A Nanobody Against S-Adenosylmethionine Decarboxylase Proenzyme

A tyrosine on a loop, beside a helix bearing glutamate, proline, leucine and arginine, was the landmark of this site. The target was S-adenosylmethionine decarboxylase proenzyme from a Bdellovibrionales bacterium, possibly a single domain of it, and the binder was a nanobody. Every structure and binding outcome here was computed, and none was measured.

Target sequence: MNLDPDMSPESEEFEHLLGLHTIVEYIGAEREVIAHASALEPILLEAVRVCGATYIDHRVNQFVPYGASGVVLIAESHISFHSWPEHCYMAMDLFTCNLSMDASGAVQYVADRIGAERFESRVLKRGF

Starting nanobody: EVQLVESGGGLVQAGGSLRLSCVASGITISGNVMAWYRQPPGNERDWVATITKSGTHYADSVKGRFTVSRDNAKNTLYLQMNSLEPEDTATYYCWDLNANIWGQGTLVTVSS

Predicted complex (target, then binder):
Amino acid sequence: MNLDPDMSPESEEFEHLLGLHTIVEYIGAEREVIAHASALEPILLEAVRVCGATYIDHRVNQFVPYGASGVVLIAESHISFHSWPEHCYMAMDLFTCNLSMDASGAVQYVADRIGAERFESRVLKRGF
Amino acid sequence: EVQLVESGGGLVQAGGSLRLSCVASGITISGNVMAWYRQPPGNERDWVATITKSGTHYADSVKGRFTVSRDNAKNTLYLQMNSLEPEDTATYYCWDLNANIWGQGTLVTVSS
């Protein structure tokens, strides 16, 4: 039986495709970079430029004894992160309502700046 | 019209100093996230320094030698560059993240 070419398990049909949500696992990151909100802040702000998003505001939080989390509010939604220096790991997500936005450059830029050995990413379609 | 205009570039000997200015018009820069970038000849534009409400941040290659600051009364961002090296030769650009605008650039040439 020959099925439609769009019958792949990862193909989703939305009446209203509204957003793209990129989920990233950064693995083997440099501890000294991801331990400090002060180091991560400029990196995440540059990611906004790299993906072409429109900056609104941001907040970062330094954990004791180390590690950070934060959010960058963009007109298209957000970028957020949470680091675990003890695991050399950082979680990041980028949500955009601009369906033409390509997050891949920003994802790679962050990987390079935090010295990640590798990363794994997924793009989730959001809508109904 | 919203505009950023850089100035203060020029030819300088290694070990010297320059201060770059970025004058904003049509926007108020107080509290904005602003940055300096540079583009060495034949290379991509590289991040140099960022200023936010809470502090300043620097690329490793310029840490301890460069200082970003701003004068809100003059609506001007500055980059003080000390202990200049030939590797600092580049066109320097000012960027306002909030307005998403760039200046036209100012050329810095550091000779040995």

Numbering runs sequentially along each chain and follows no antibody scheme. In the starting model, the nanobody's Val33 and Leu97 lay against the target's Leu45 and Tyr55, with Asn98 also touching that tyrosine. Its Tyr37, Trp95 and Trp102 gathered around target Arg49, and its His57 sat by target Glu41 and Pro42. Each mutant carried one change to the template, meaning the best design at that point.

1. Changing asparagine 98 to aspartate gave a much poorer predicted binder. In CDR3, Asn98 had rested against target Tyr55, but the mutant could not be placed with confidence. Aspartate has nearly the same shape, so its negative charge or the loss of the amide's hydrogen-bond donor may have been responsible.

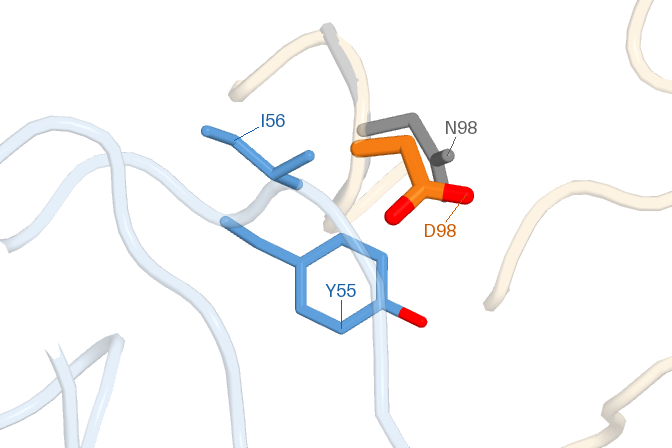
Asparagine 98 to aspartate, overlaid on the template's pose near target Tyr55 and Ile56, with the old side chain gray, the new one orange and target residues blue. Throughout, dashed lines are the polar contacts of just the one model drawn; a bond that most other predictions lack is treated as absent in the text.

2. With asparagine 98 changed to glycine, predicted binding was greatly reduced. Again no reliable complex emerged. Glycine offers no side chain to Tyr55 and can loosen a loop. Together, these mutants suggested that the position needed both asparagine's bulk and its neutral amide.

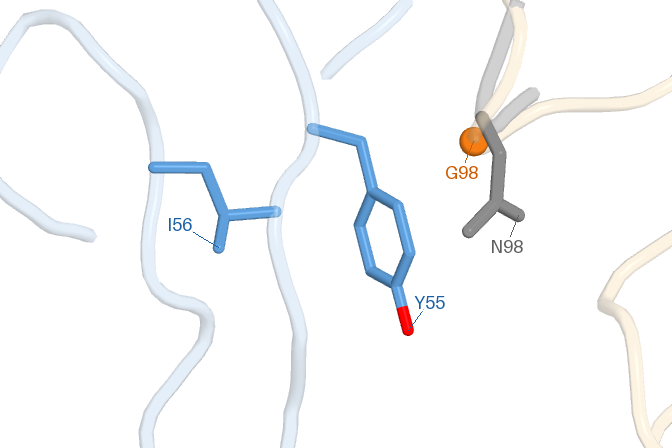
Asparagine 98 to glycine, with target Tyr55 and Ile56.

3. Histidine 57 to aspartate was strongly disfavored by the calculation. This CDR2 histidine had touched target Ser38, Glu41 and Pro42, hydrogen bonding to Glu41 and the Ser38 backbone. The mutant's placement was uncertain, plausibly because a carboxylate would be repelled by Glu41 and would cover the proline poorly.

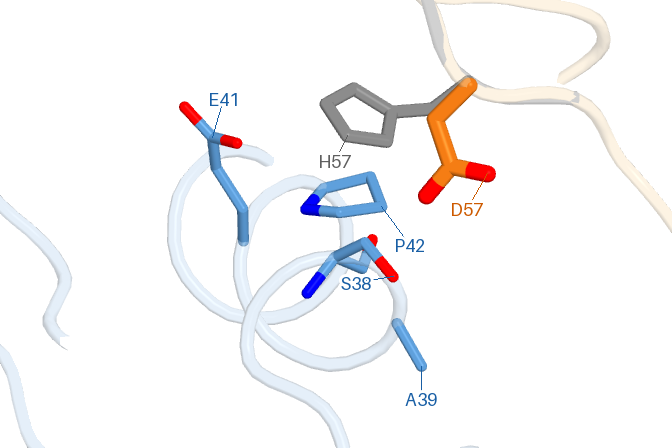
Histidine 57 to aspartate, overlaid on the template's pose by target Ser38, Ala39, Glu41 and Pro42.

4. Replacing valine 33 with phenylalanine made a far poorer predicted binder. The small CDR1 valine had nestled against target Leu45 and Tyr55, whereas the mutant found no dependable binding position. Both residues are hydrophobic, so the likely problem was a ring too large for the space.

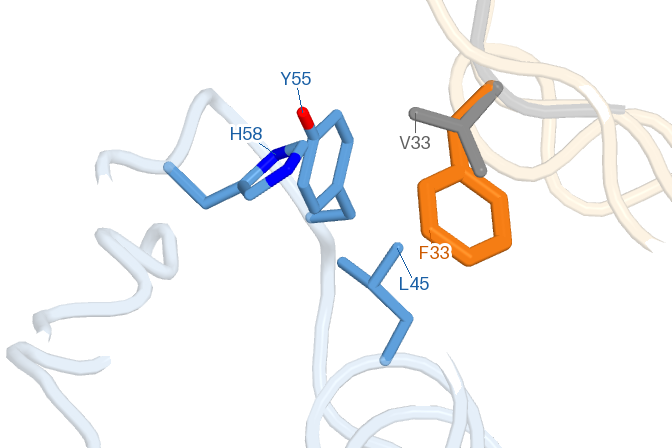
Valine 33 to phenylalanine, overlaid on the template's pose among target Leu45, Tyr55 and His58.

5. When tryptophan 95 became tyrosine, predicted binding was improved. Both CDR3 side chains lay against target Arg49, so the contacts did not explain the gain. Aromatic faces pair well with arginine's flat, positive end, and the smaller ring perhaps fitted more easily. This mutant became the template.

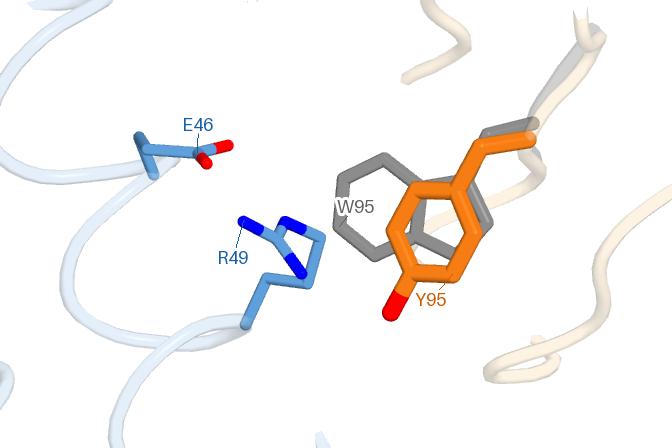
Tryptophan 95 to tyrosine, with target Glu46 and Arg49.

6. Changing threonine 52 to isoleucine left predicted binding sharply reduced. In CDR2, Thr52 had only grazed target Glu41, Leu45 and His58, while isoleucine pressed against Glu41. A larger, nonpolar group may have crowded that carboxylate without offering it a polar partner.

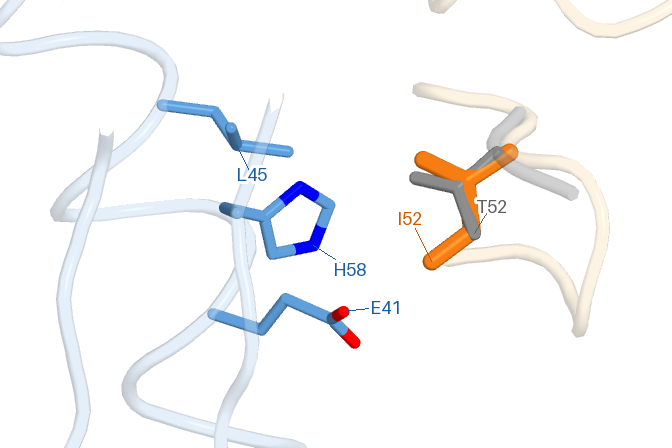
Threonine 52 to isoleucine, with target Glu41, Leu45 and His58.

7. Leucine 97 to methionine left predicted binding essentially unchanged. In this template the CDR3 leucine touched target Leu45, Arg49 and Tyr55. Methionine kept Leu45 and Tyr55 and exchanged Arg49 for Val48. Either hydrophobic chain seemed able to cover the patch, and the template retained leucine.

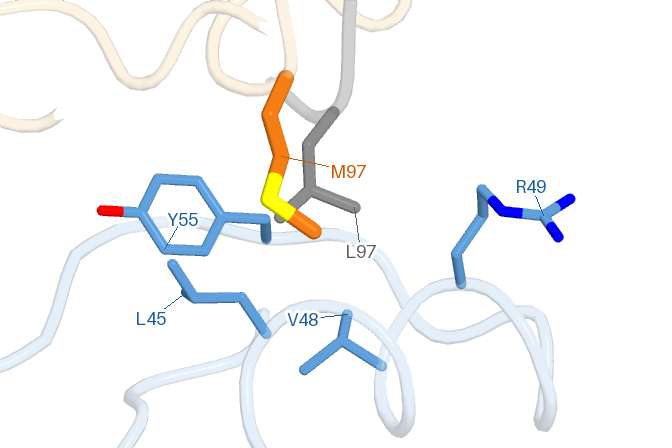
Leucine 97 to methionine, with target Leu45, Val48, Arg49 and Tyr55.

8. The mutant with tyrosine 95 changed to valine was a much poorer predicted binder. Tyrosine had lain against target Arg49, and without it the complex could not be modelled convincingly. Valine probably lacked both the reach and the flat face to engage the arginine.

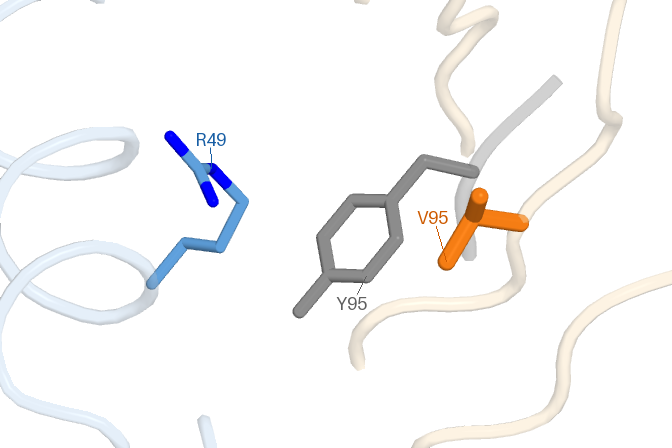
Tyrosine 95 to valine, with target Arg49.

9. Leucine 97 to valine was heavily disfavored by the calculation. Valine still met target Tyr55 but no longer reached Leu45 or Arg49, and the nanobody's Tyr37 also lost its hydrogen bond and packing with Arg49. Since methionine had been tolerated, length seemed to matter here, with valine too short to span from loop to helix.

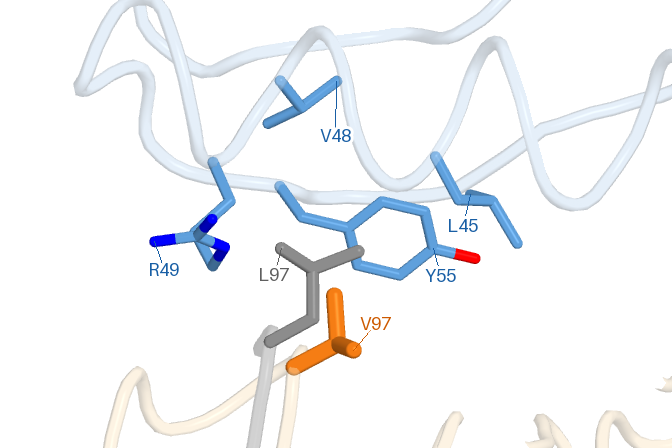
Leucine 97 to valine, with target Leu45, Val48, Arg49 and Tyr55.

10. Changing threonine 50 to phenylalanine produced a better predicted binder. The CDR2 threonine had made no lasting contact, whereas the ring settled onto target Pro42 and Leu45, probably filling a hydrophobic gap. The nanobody's framework Trp47 gained packing with target Glu46 and a hydrogen bond to target Tyr109. There were apparent costs: Tyr95 left Arg49, and the nanobody's Asp46 approached the similarly charged target Glu46. The mutant became the template.

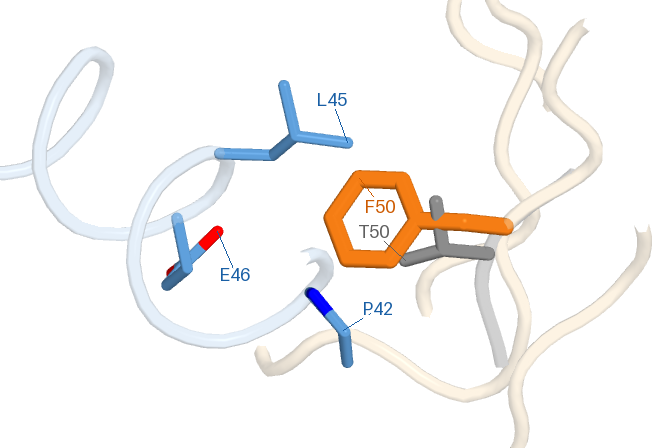
Threonine 50 to phenylalanine, with target Pro42, Leu45 and Glu46.

11. With phenylalanine 50 changed to leucine, predicted binding was reduced. Leucine held target Pro42 but missed Leu45, and the nanobody's Trp47 lost its contacts with Glu46 and Tyr109. The close approach of the acidic residues disappeared too, apparently without compensating. The position seemed to need the ring's breadth as well as its hydrophobicity.

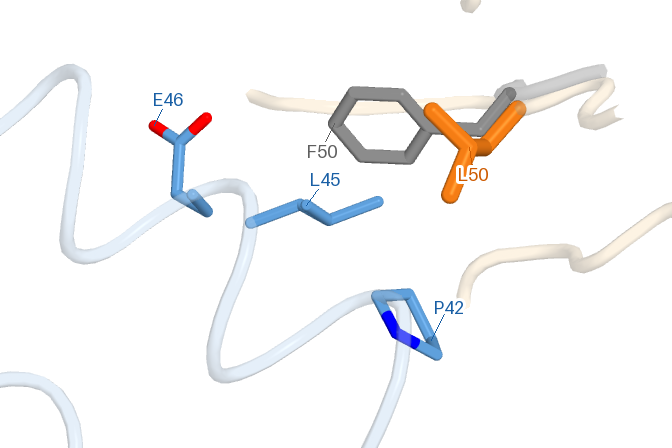
Phenylalanine 50 to leucine, with target Pro42, Leu45 and Glu46.

12. Leucine 97 to methionine, now alongside Phe50, was neither favored nor disfavored by the calculation. Leucine touched target Leu45 and Tyr55, and methionine added Val48 to these. The extra contact brought no clear benefit, so leucine stayed.

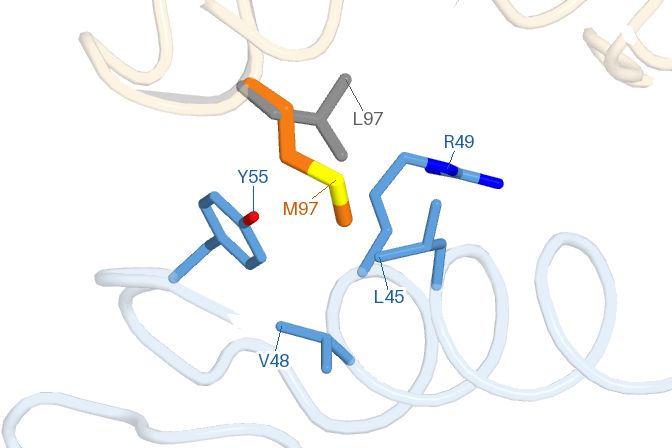
Leucine 97 to methionine in the Phe50 template, with target Leu45, Val48, Arg49 and Tyr55.

13. Changing histidine 57 to arginine yielded a poorer predicted binder. Arginine still touched target Ser38 and Pro42 and formed a salt bridge with Glu41, but gave up the hydrogen bond to the Ser38 backbone. Elsewhere, Tyr95 returned to Arg49 and the nanobody's Asp46 drew away from Glu46, while hydrogen bonds from its Trp47 to Tyr109 and its Thr52 to Glu41 were lost. The salt bridge may not have repaid the cost of fitting a long, charged chain here.

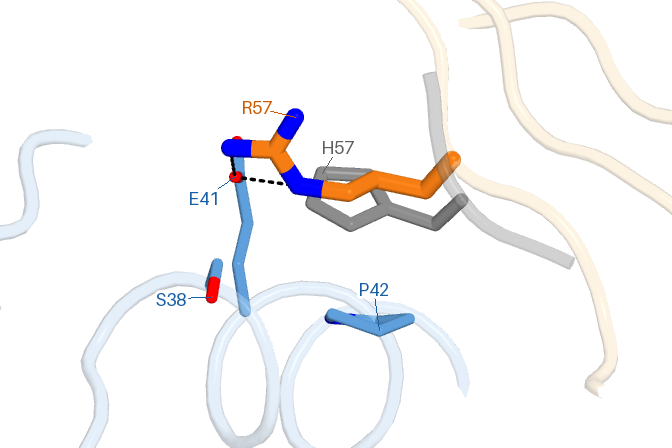
Histidine 57 to arginine, with target Ser38, Glu41 and Pro42.

14. Predicted binding was severely reduced when phenylalanine 50 became lysine. The ring had covered target Pro42 and Leu45, and the mutant had no trustworthy placement. Although the target's Glu41 and Glu46 were nearby, lysine probably brought its charge onto the nonpolar surface between them.

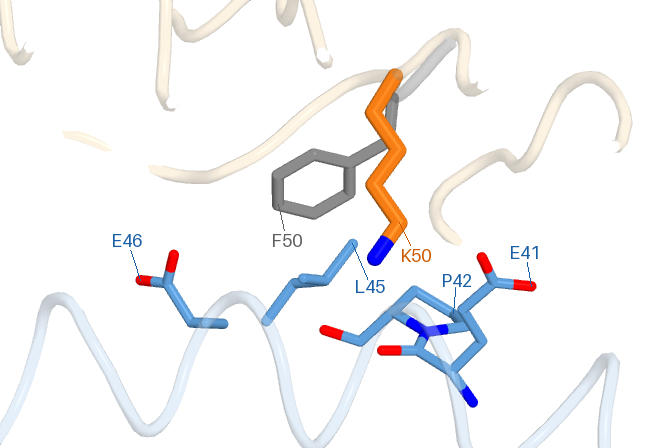
Phenylalanine 50 to lysine, overlaid on the template's pose by target Glu41, Pro42, Leu45 and Glu46.

15. Histidine 57 to isoleucine was favored by the calculation. Isoleucine lay against target Glu41 and Pro42, giving up Ser38 and histidine's hydrogen bonds. The nanobody's Thr52 and Ser54 also stopped hydrogen bonding to Glu41, while Tyr95 regained Arg49. With both charged replacements having fared worse, compact nonpolar packing seemed more valuable here than polar bonds to the glutamate. This mutant became the template.

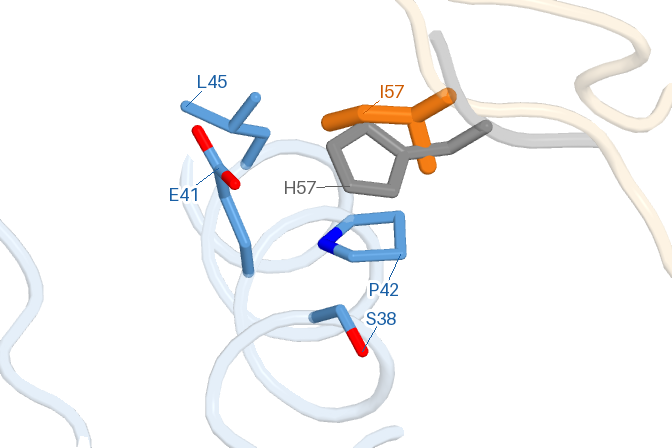
Histidine 57 to isoleucine, with target Ser38, Glu41, Pro42 and Leu45.

16. Changing threonine 52 to asparagine gave a far poorer predicted binder. Threonine now rested against target His58, and asparagine traded that contact for a hydrogen bond to Glu41. Because nonpolar isoleucine had also done badly, threonine's small size may have mattered more than polarity alone.

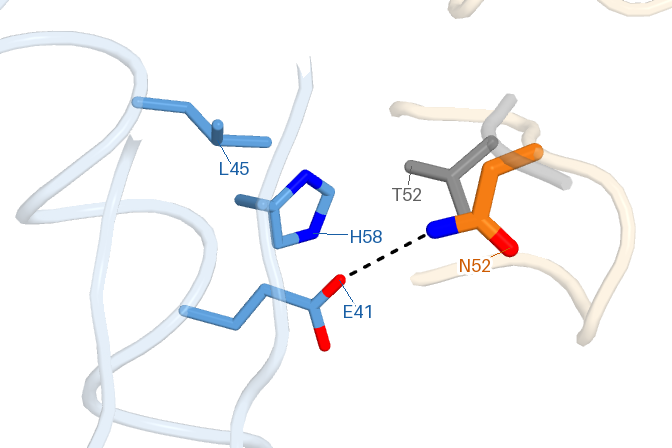
Threonine 52 to asparagine, with target Glu41, Leu45 and His58.

17. Tyrosine 95 to leucine was disfavored by the calculation. Where the ring had lain against target Arg49, leucine only brushed it. As with valine, an aliphatic side chain appeared to be a poor substitute for an aromatic face.

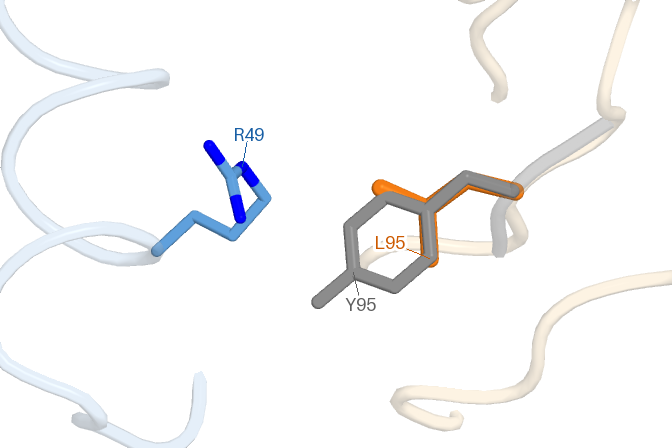
Tyrosine 95 to leucine, with target Arg49.

The best design overall was mutant 15, which combined tryptophan 95 to tyrosine, threonine 50 to phenylalanine and histidine 57 to isoleucine. It was a far better predicted binder than the starting nanobody, and its interface was modelled with confidence.

Final nanobody: EVQLVESGGGLVQAGGSLRLSCVASGITISGNVMAWYRQPPGNERDWVAFITKSGTIYADSVKGRFTVSRDNAKNTLYLQMNSLEPEDTATYYCYDLNANIWGQGTLVTVSS

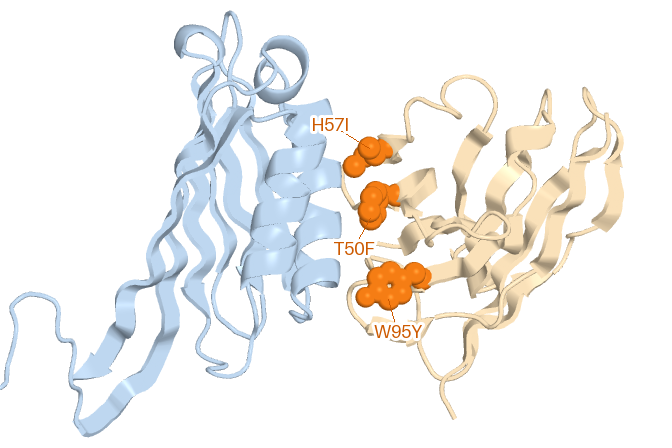
The whole final complex, with the target pale blue, the nanobody pale orange and side chains that differ from the start as orange spheres.

Against this target, the predictions favored close nonpolar coverage of the helix at Pro42 and Leu45, supplied by a broad ring at nanobody position 50 and a compact hydrophobic residue at 57. Around target Tyr55, they favored a small valine at 33, leucine or methionine at 97, and asparagine at 98, which in the final model also hydrogen bonded to the target's Ile56 backbone. Target Arg49 was best served by an aromatic at 95, tyrosine over tryptophan. The framework's Tyr37 and Trp102 also flanked that arginine, and its Trp47 met Pro42, Glu46 and Tyr109, though these nanobody residues were never varied.

The predictions disfavored the charges tried at nanobody positions 50, 57 and 98, larger replacements for Val33 or Thr52, aliphatic residues at 95, and shortening at 97 or 98. New polar bonds to target Glu41 did not pay off, and well-fitted packing was the better guide to predicted binding.